A minibinder against a glyoxalase-like enzyme

The target was a catechol 2,3-dioxygenase-like enzyme of the lactoylglutathione lyase family, from Robiginitomaculaceae. Its site was a stretch of strands rich in aromatic and aliphatic side chains, bordered by loops bearing charges of both signs. All structures and outcomes described here were computed rather than measured, so experiments might show different effects on binding.

The target sequence, which may be one domain of the enzyme, was: MGNVIKRTTLMVRDMERSLVFFRDILGAKIWFDRPFTLDGGGLPIGKKGDKLRLCIIQFDHDEIGMIGLMEFLDPVMPAPEVSYDLGYGNPVFVVVAEDAQAIYDKASAAGFKTRGEPKEWSTTGAKGETKHFLSTFLWDNDGHFFECNQVTKIDAPE

The starting binder, 80 residues long, was: GYIYYEVWITVTYGDKIYEHFERVDSFSSWAVMNAFFDFAKEEKAEDIDMESDADSITFTFRLNGKDAEIKIEWEEKEEN

In the starting model, the binder's first helix lay against the target's Trp31, Phe32, Phe36 and Leu54, while its third strand ran beside the target's Arg34 and Thr37. A script chose the edits, applying each to the best design so far.

The first design changed Lys41 to Leu in the binder's helix. The lysine had rested against the target's Trp31 and made hydrogen bonds to Gln58 and the backbone of Asp62. By the score, this design was superior to the start, and it became the best design so far. Leucine gave up both hydrogen bonds but kept the contact with Trp31 and also touched the target's Glu63 and Met66. A nonpolar side chain probably suited the tryptophan and methionine better, since it could be covered without stripping water from a charge.

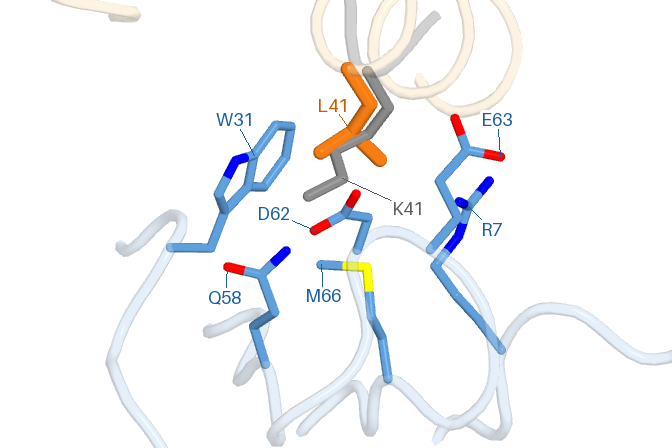
Lys41 to Leu, with the old side chain in gray, the new one in orange and target residues, including Trp31, Gln58, Asp62, Glu63 and Met66, in blue. These views use one predicted model apiece and draw its polar contacts as dashes; the text goes by what most predictions agree on, which may be fewer bonds.

The second design changed Met33 to Arg, at a helix position that lay against the target's Phe36 and Leu54. It proved far inferior by the score and was discarded. Arginine reached the same two residues, but the binder's neighboring Asn34 lost its hydrogen bond to the target's Arg7. The likely cost was that of holding a charged group against a hydrophobic surface that offered it no partner.

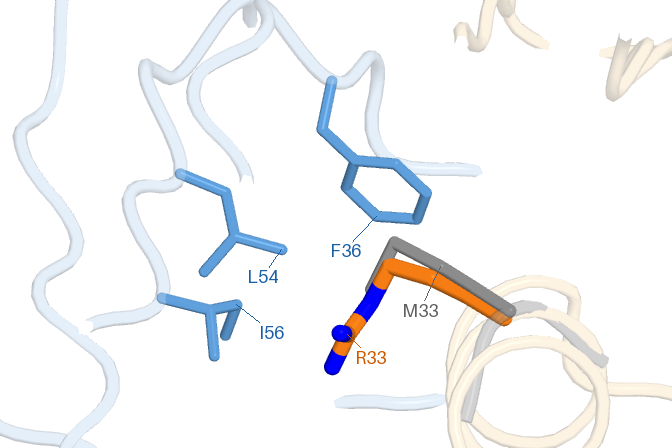
Met33 to Arg, shown with the target's Phe36, Leu54 and Ile56.

One helical turn along, the next edit was Phe37 to Leu. The ring had touched the target's Trp31, Phe32, Leu54 and Ile56. The score left this design about level with the best so far, and phenylalanine stayed. Leucine kept the aromatic partners but no longer reached Leu54 or Ile56, and the binder's Ala40 lost contact with Trp31. Meanwhile the binder's Met50 gained a backbone hydrogen bond to the target's Arg34, and its Ile57 met the target's Phe36. These gains may have offset the smaller side chain.

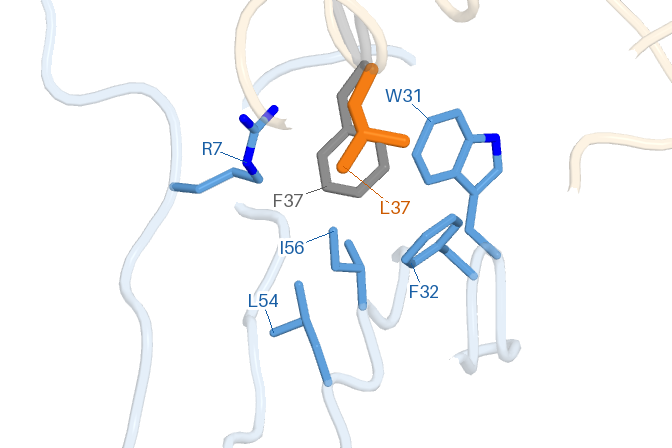
Phe37 to Leu, shown with the target's Trp31, Phe32, Leu54 and Ile56.

Another design changed Glu42 to Gln, where the binder's helix only grazed the target's Glu63. The result was essentially unchanged by the score, and the edit was not kept. Glutamine brushed Glu63 just as lightly, which suggested that the two acids had been too loosely associated for their repulsion to matter.

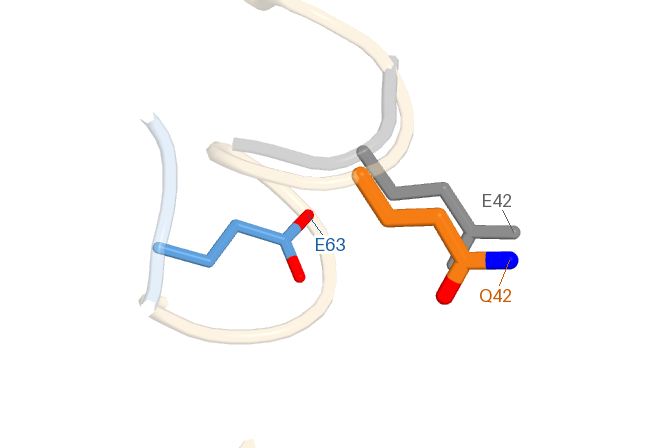
Glu42 to Gln, shown with the target's Glu63.

The same position was then edited from Glu42 to Asn, again replacing the acid that skimmed the target's Glu63. This design was comparable to the best so far by the score, and glutamate remained. The shorter amide made no lasting contact with the target. Position 42 apparently lay at the margin of the interface, where neither charge nor length counted for much.

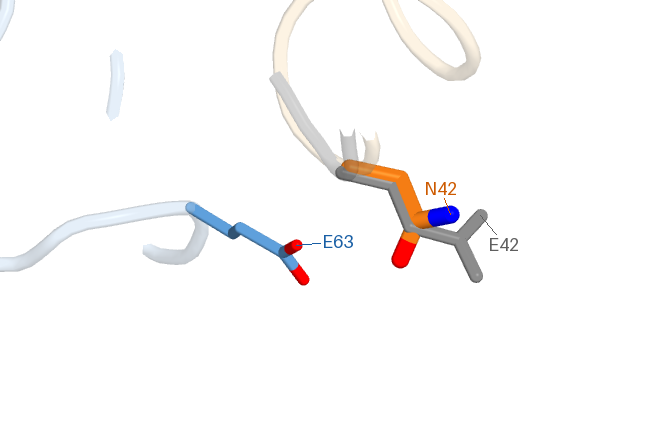
Glu42 to Asn, shown with the target's Glu63.

The following design changed Asn34 to His in the binder's helix. The asparagine had formed a hydrogen bond with the target's Arg7. The score rated the new design superior, and His34 was carried forward with Leu41. Histidine preserved a hydrogen bond to Arg7, and the backbone at this position now bonded to the arginine too. An uncharged imidazole can accept a hydrogen bond from a guanidinium group, and the fuller engagement of Arg7 plausibly explained the gain.

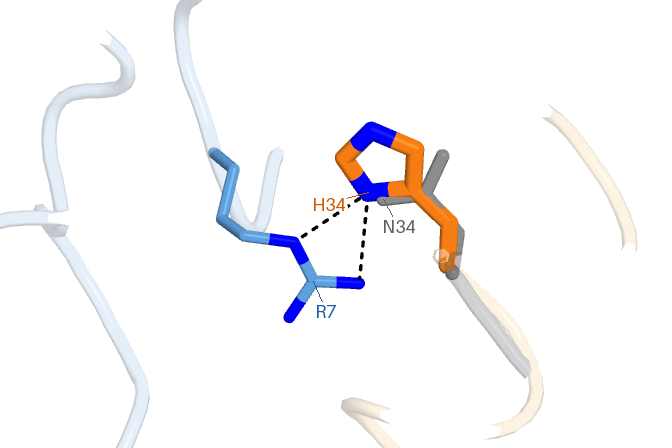
Asn34 to His, shown with the target's Arg7.

In the loop before the binder's helix, Phe27 to Glu replaced a ring that made only glancing contact with the target's Asp39 and Gly41. This design was inferior by the score and was set aside. The new carboxylate sat close to that of Asp39. Repulsion between them may have outweighed a contact gained between the binder's Ser29 and the target's Phe36, although removing the ring could also have mattered.

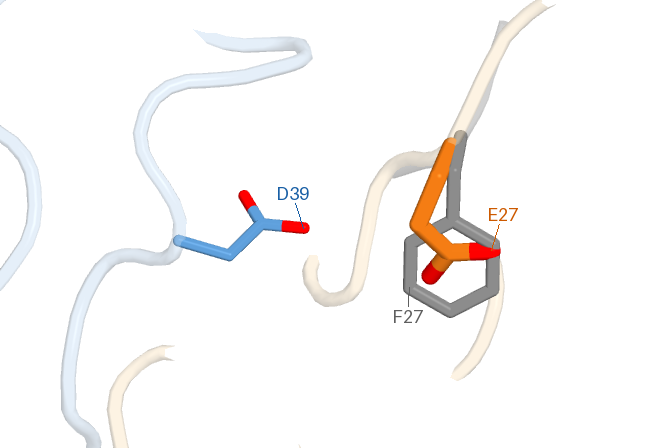
Phe27 to Glu, shown with the target's Asp39.

The next design changed Phe21 to Tyr in the binder's second strand, where the ring had no persistent contact with the target. By the score it was neither superior nor inferior to any clear degree, so it was not adopted. Tyrosine also stayed clear of the target, and its added hydroxyl presumably had nothing there to help or hinder.

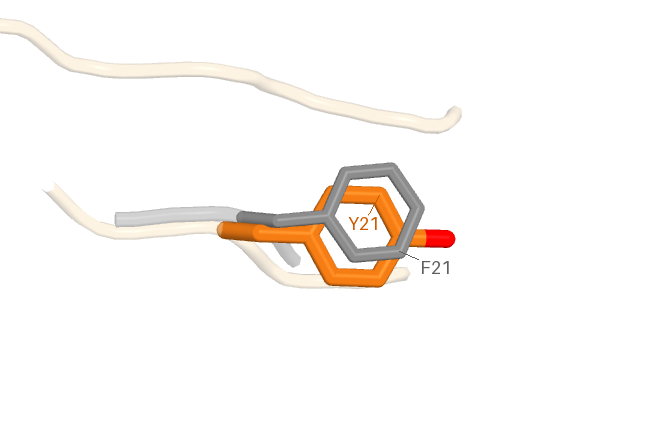
Phe21 to Tyr, with no target residue near enough to be drawn.

Back in the helix came Trp30 to Val. The indole had spread across the target's Thr9, Phe36, Leu43, Leu54 and Met70. The resulting design was far inferior by the score, and tryptophan was retained. Valine reached only Phe36 and Leu43, and the binder's Ser29 lost a hydrogen bond to the target's Asp39. Hydrophobic character alone seemed insufficient here, as the small side chain probably left much of a broad pocket empty and supported its neighbor less well.

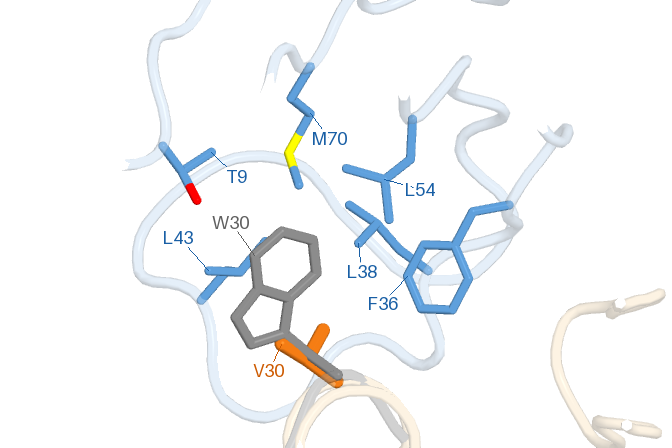
Trp30 to Val, shown with the target's Thr9, Phe36, Leu38, Leu43, Leu54 and Met70.

The edit Leu41 to Lys then restored the original residue, this time with His34 present in the binder. Leucine had been in contact with the target's Trp31, Glu63 and Met66. The score judged the reversal inferior, and leucine stayed. Lysine recovered its hydrogen bonds to the target's Gln58 and the backbone of Asp62, and it touched Trp31 and Met66. The same preference had thus appeared with either residue at position 34, suggesting that these hydrogen bonds did not repay the cost of partly burying a charge.

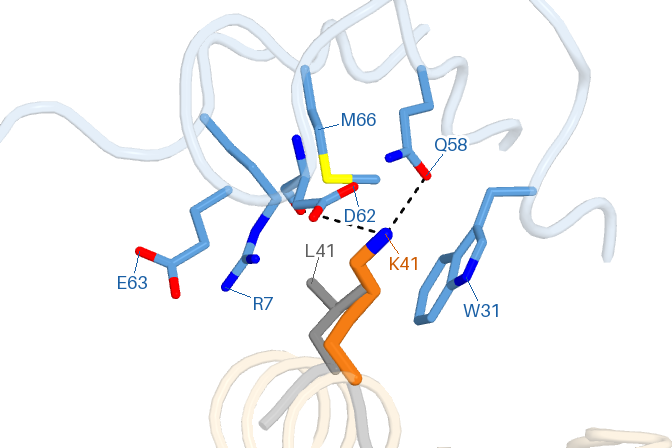
Leu41 to Lys, shown with the target's Trp31, Gln58, Asp62, Glu63 and Met66.

A further design changed Ala54 to Ser, in a binder loop where the alanine leaned against the target's Lys48. It was roughly equal to the best design so far by the score and was not retained. Serine held the same contact without adding a hydrogen bond, while the binder's Ile57 came to touch the target's Phe36. Either small side chain seemed to fit this edge of the site.

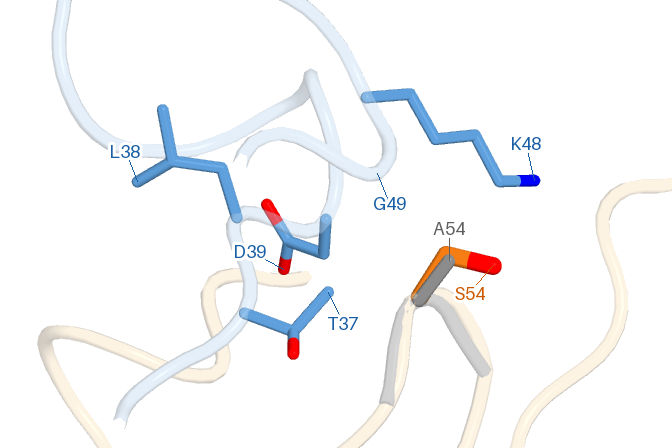
Ala54 to Ser, shown with the target's Lys48 and nearby Thr37, Leu38, Asp39 and Gly49.

Near the start of the binder's helix, the next edit was Ser29 to Phe. Serine had sat against the target's Asp39 and hydrogen-bonded to it through both backbone and side chain. By the score this design was far inferior, and it was dropped. The complex could not be modelled with confidence, so no new contacts could be assigned. Phenylalanine lacks the hydroxyl that bonded to the carboxylate, and its bulk may also have kept the helix from approaching closely.

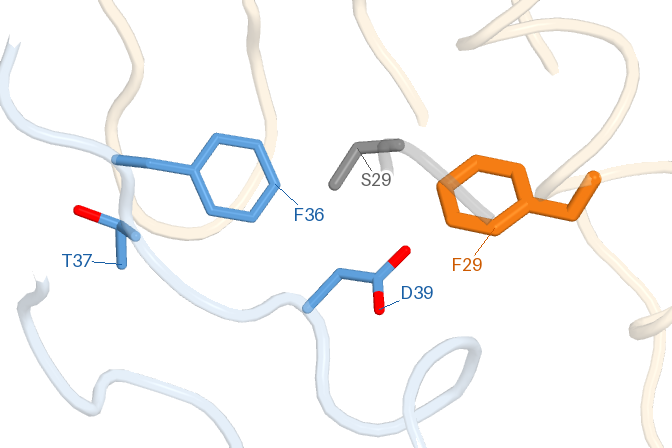
Ser29 to Phe, laid onto the earlier design's pose and shown with the target's Phe36, Thr37 and Asp39.

The design after that changed Ala31 to Gly, at a position in the binder's helix that did not regularly touch the target. The score registered no real difference, and alanine was kept. Glycine likewise stayed out of contact. It usually makes a helix less stable, but any such penalty was not evident here.

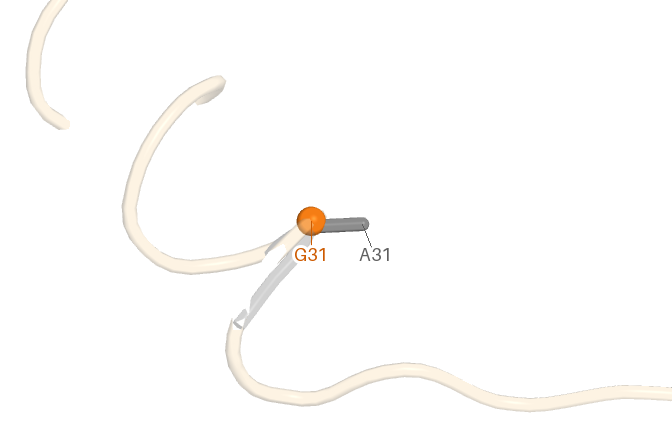
Ala31 to Gly, with no target residue within drawing range.

Also in the helix, Asp38 to Asn altered a residue that formed salt bridges with the target's Lys6 and Arg7. This design came out on a par with the best so far by the score, and aspartate stayed. Asparagine replaced the salt bridges with a hydrogen bond to Arg7, and the binder's Ile57 gained contact with the target's Phe36. Salt bridges near solvent often contribute little net energy, which may be why a neutral polar group served about as well.

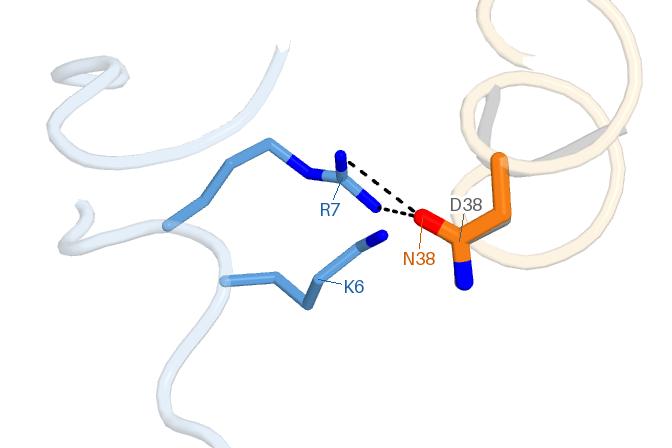
Asp38 to Asn, shown with the target's Lys6 and Arg7.

The binder's loop was revisited with Phe27 to Lys, replacing the ring that lightly brushed the target's Asp39 and Gly41. The design was inferior by the score, so phenylalanine remained. Lysine lay against Asp39 but also came near the like charge of the target's Lys48. The binder's Ser29 gained contact with the target's Phe36, while its Trp74 lost contact with Asp39. With an acid and a base both nearby on the target, either charge at position 27 may have met repulsion. Loss of the ring, common to both edits, was another possible cause.

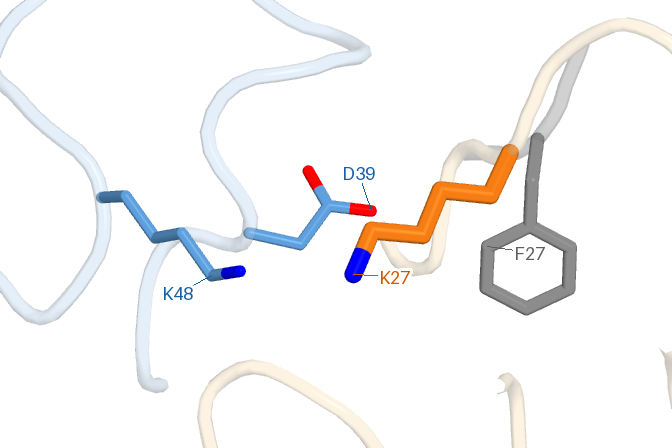
Phe27 to Lys, shown with the target's Asp39 and Lys48.

The edit Met33 to Glu put an acid in the binder's helix where methionine had nestled against the target's Phe36 and Leu54. The score placed this design as far inferior, and it was not carried forward. Glutamate touched the same residues, but the surrounding interface loosened. The binder's Ser29 lost a hydrogen bond to the target's Asp39, its Trp30 lost contact with Leu54, and its Leu41 parted from Glu63. Since arginine had also fared badly, the likely problem was charge of either sign on this hydrophobic patch.

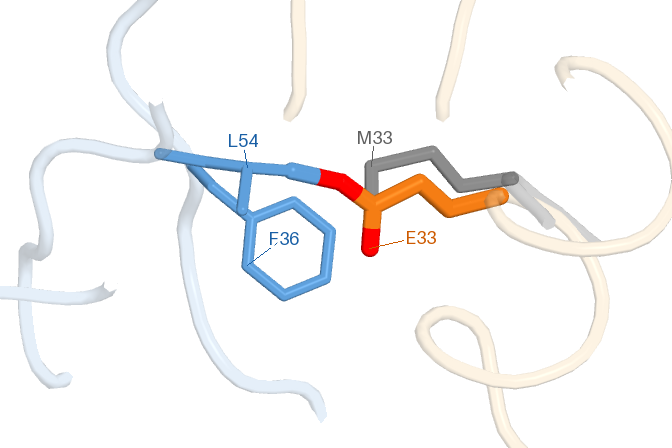
Met33 to Glu, shown with the target's Phe36 and Leu54.

The best design overall carried two edits, Lys41 to Leu and Asn34 to His. It was superior to the start by the score, and its interface was predicted with confidence.

Its sequence was: GYIYYEVWITVTYGDKIYEHFERVDSFSSWAVMHAFFDFALEEKAEDIDMESDADSITFTFRLNGKDAEIKIEWEEKEEN

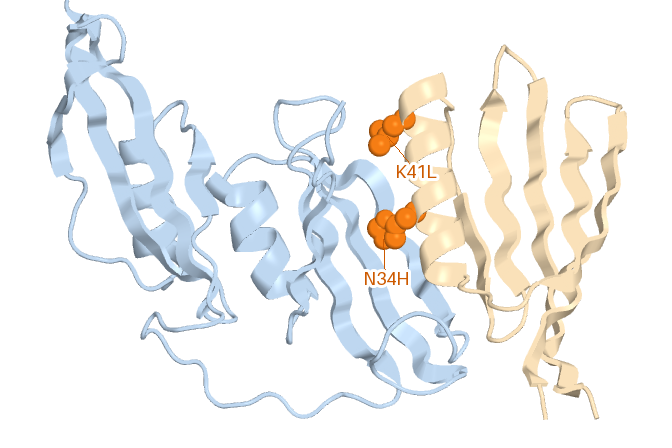
The whole final complex, with the target in pale blue, the binder in pale orange and the side chains that differ from the start as orange spheres.

For this target, the predictions favored a helix with a nonpolar face and well-matched polar groups beside it. On the binder, they favored a large aromatic residue at position 30 and an uncharged hydrophobic one at 33, together covering the target's Phe36 and Leu54. Phenylalanine or leucine served at binder position 37, and leucine was preferred to lysine at 41, both against the target's Trp31. The binder's Ser29 supplied a small hydrogen-bonding partner for the target's Asp39, and its His34 engaged the target's Arg7, with aspartate or asparagine acceptable at 38. The binder's Ile48, Asp49, Met50, Ser52, Asp55 and Trp74 extended the modelled interface, although their importance went untested, and positions 21, 31, 42 and 54 tolerated the modest changes tried. The predictions argued against a charge at binder position 27, 33 or 41, a small side chain at 30 and a bulky ring at 29.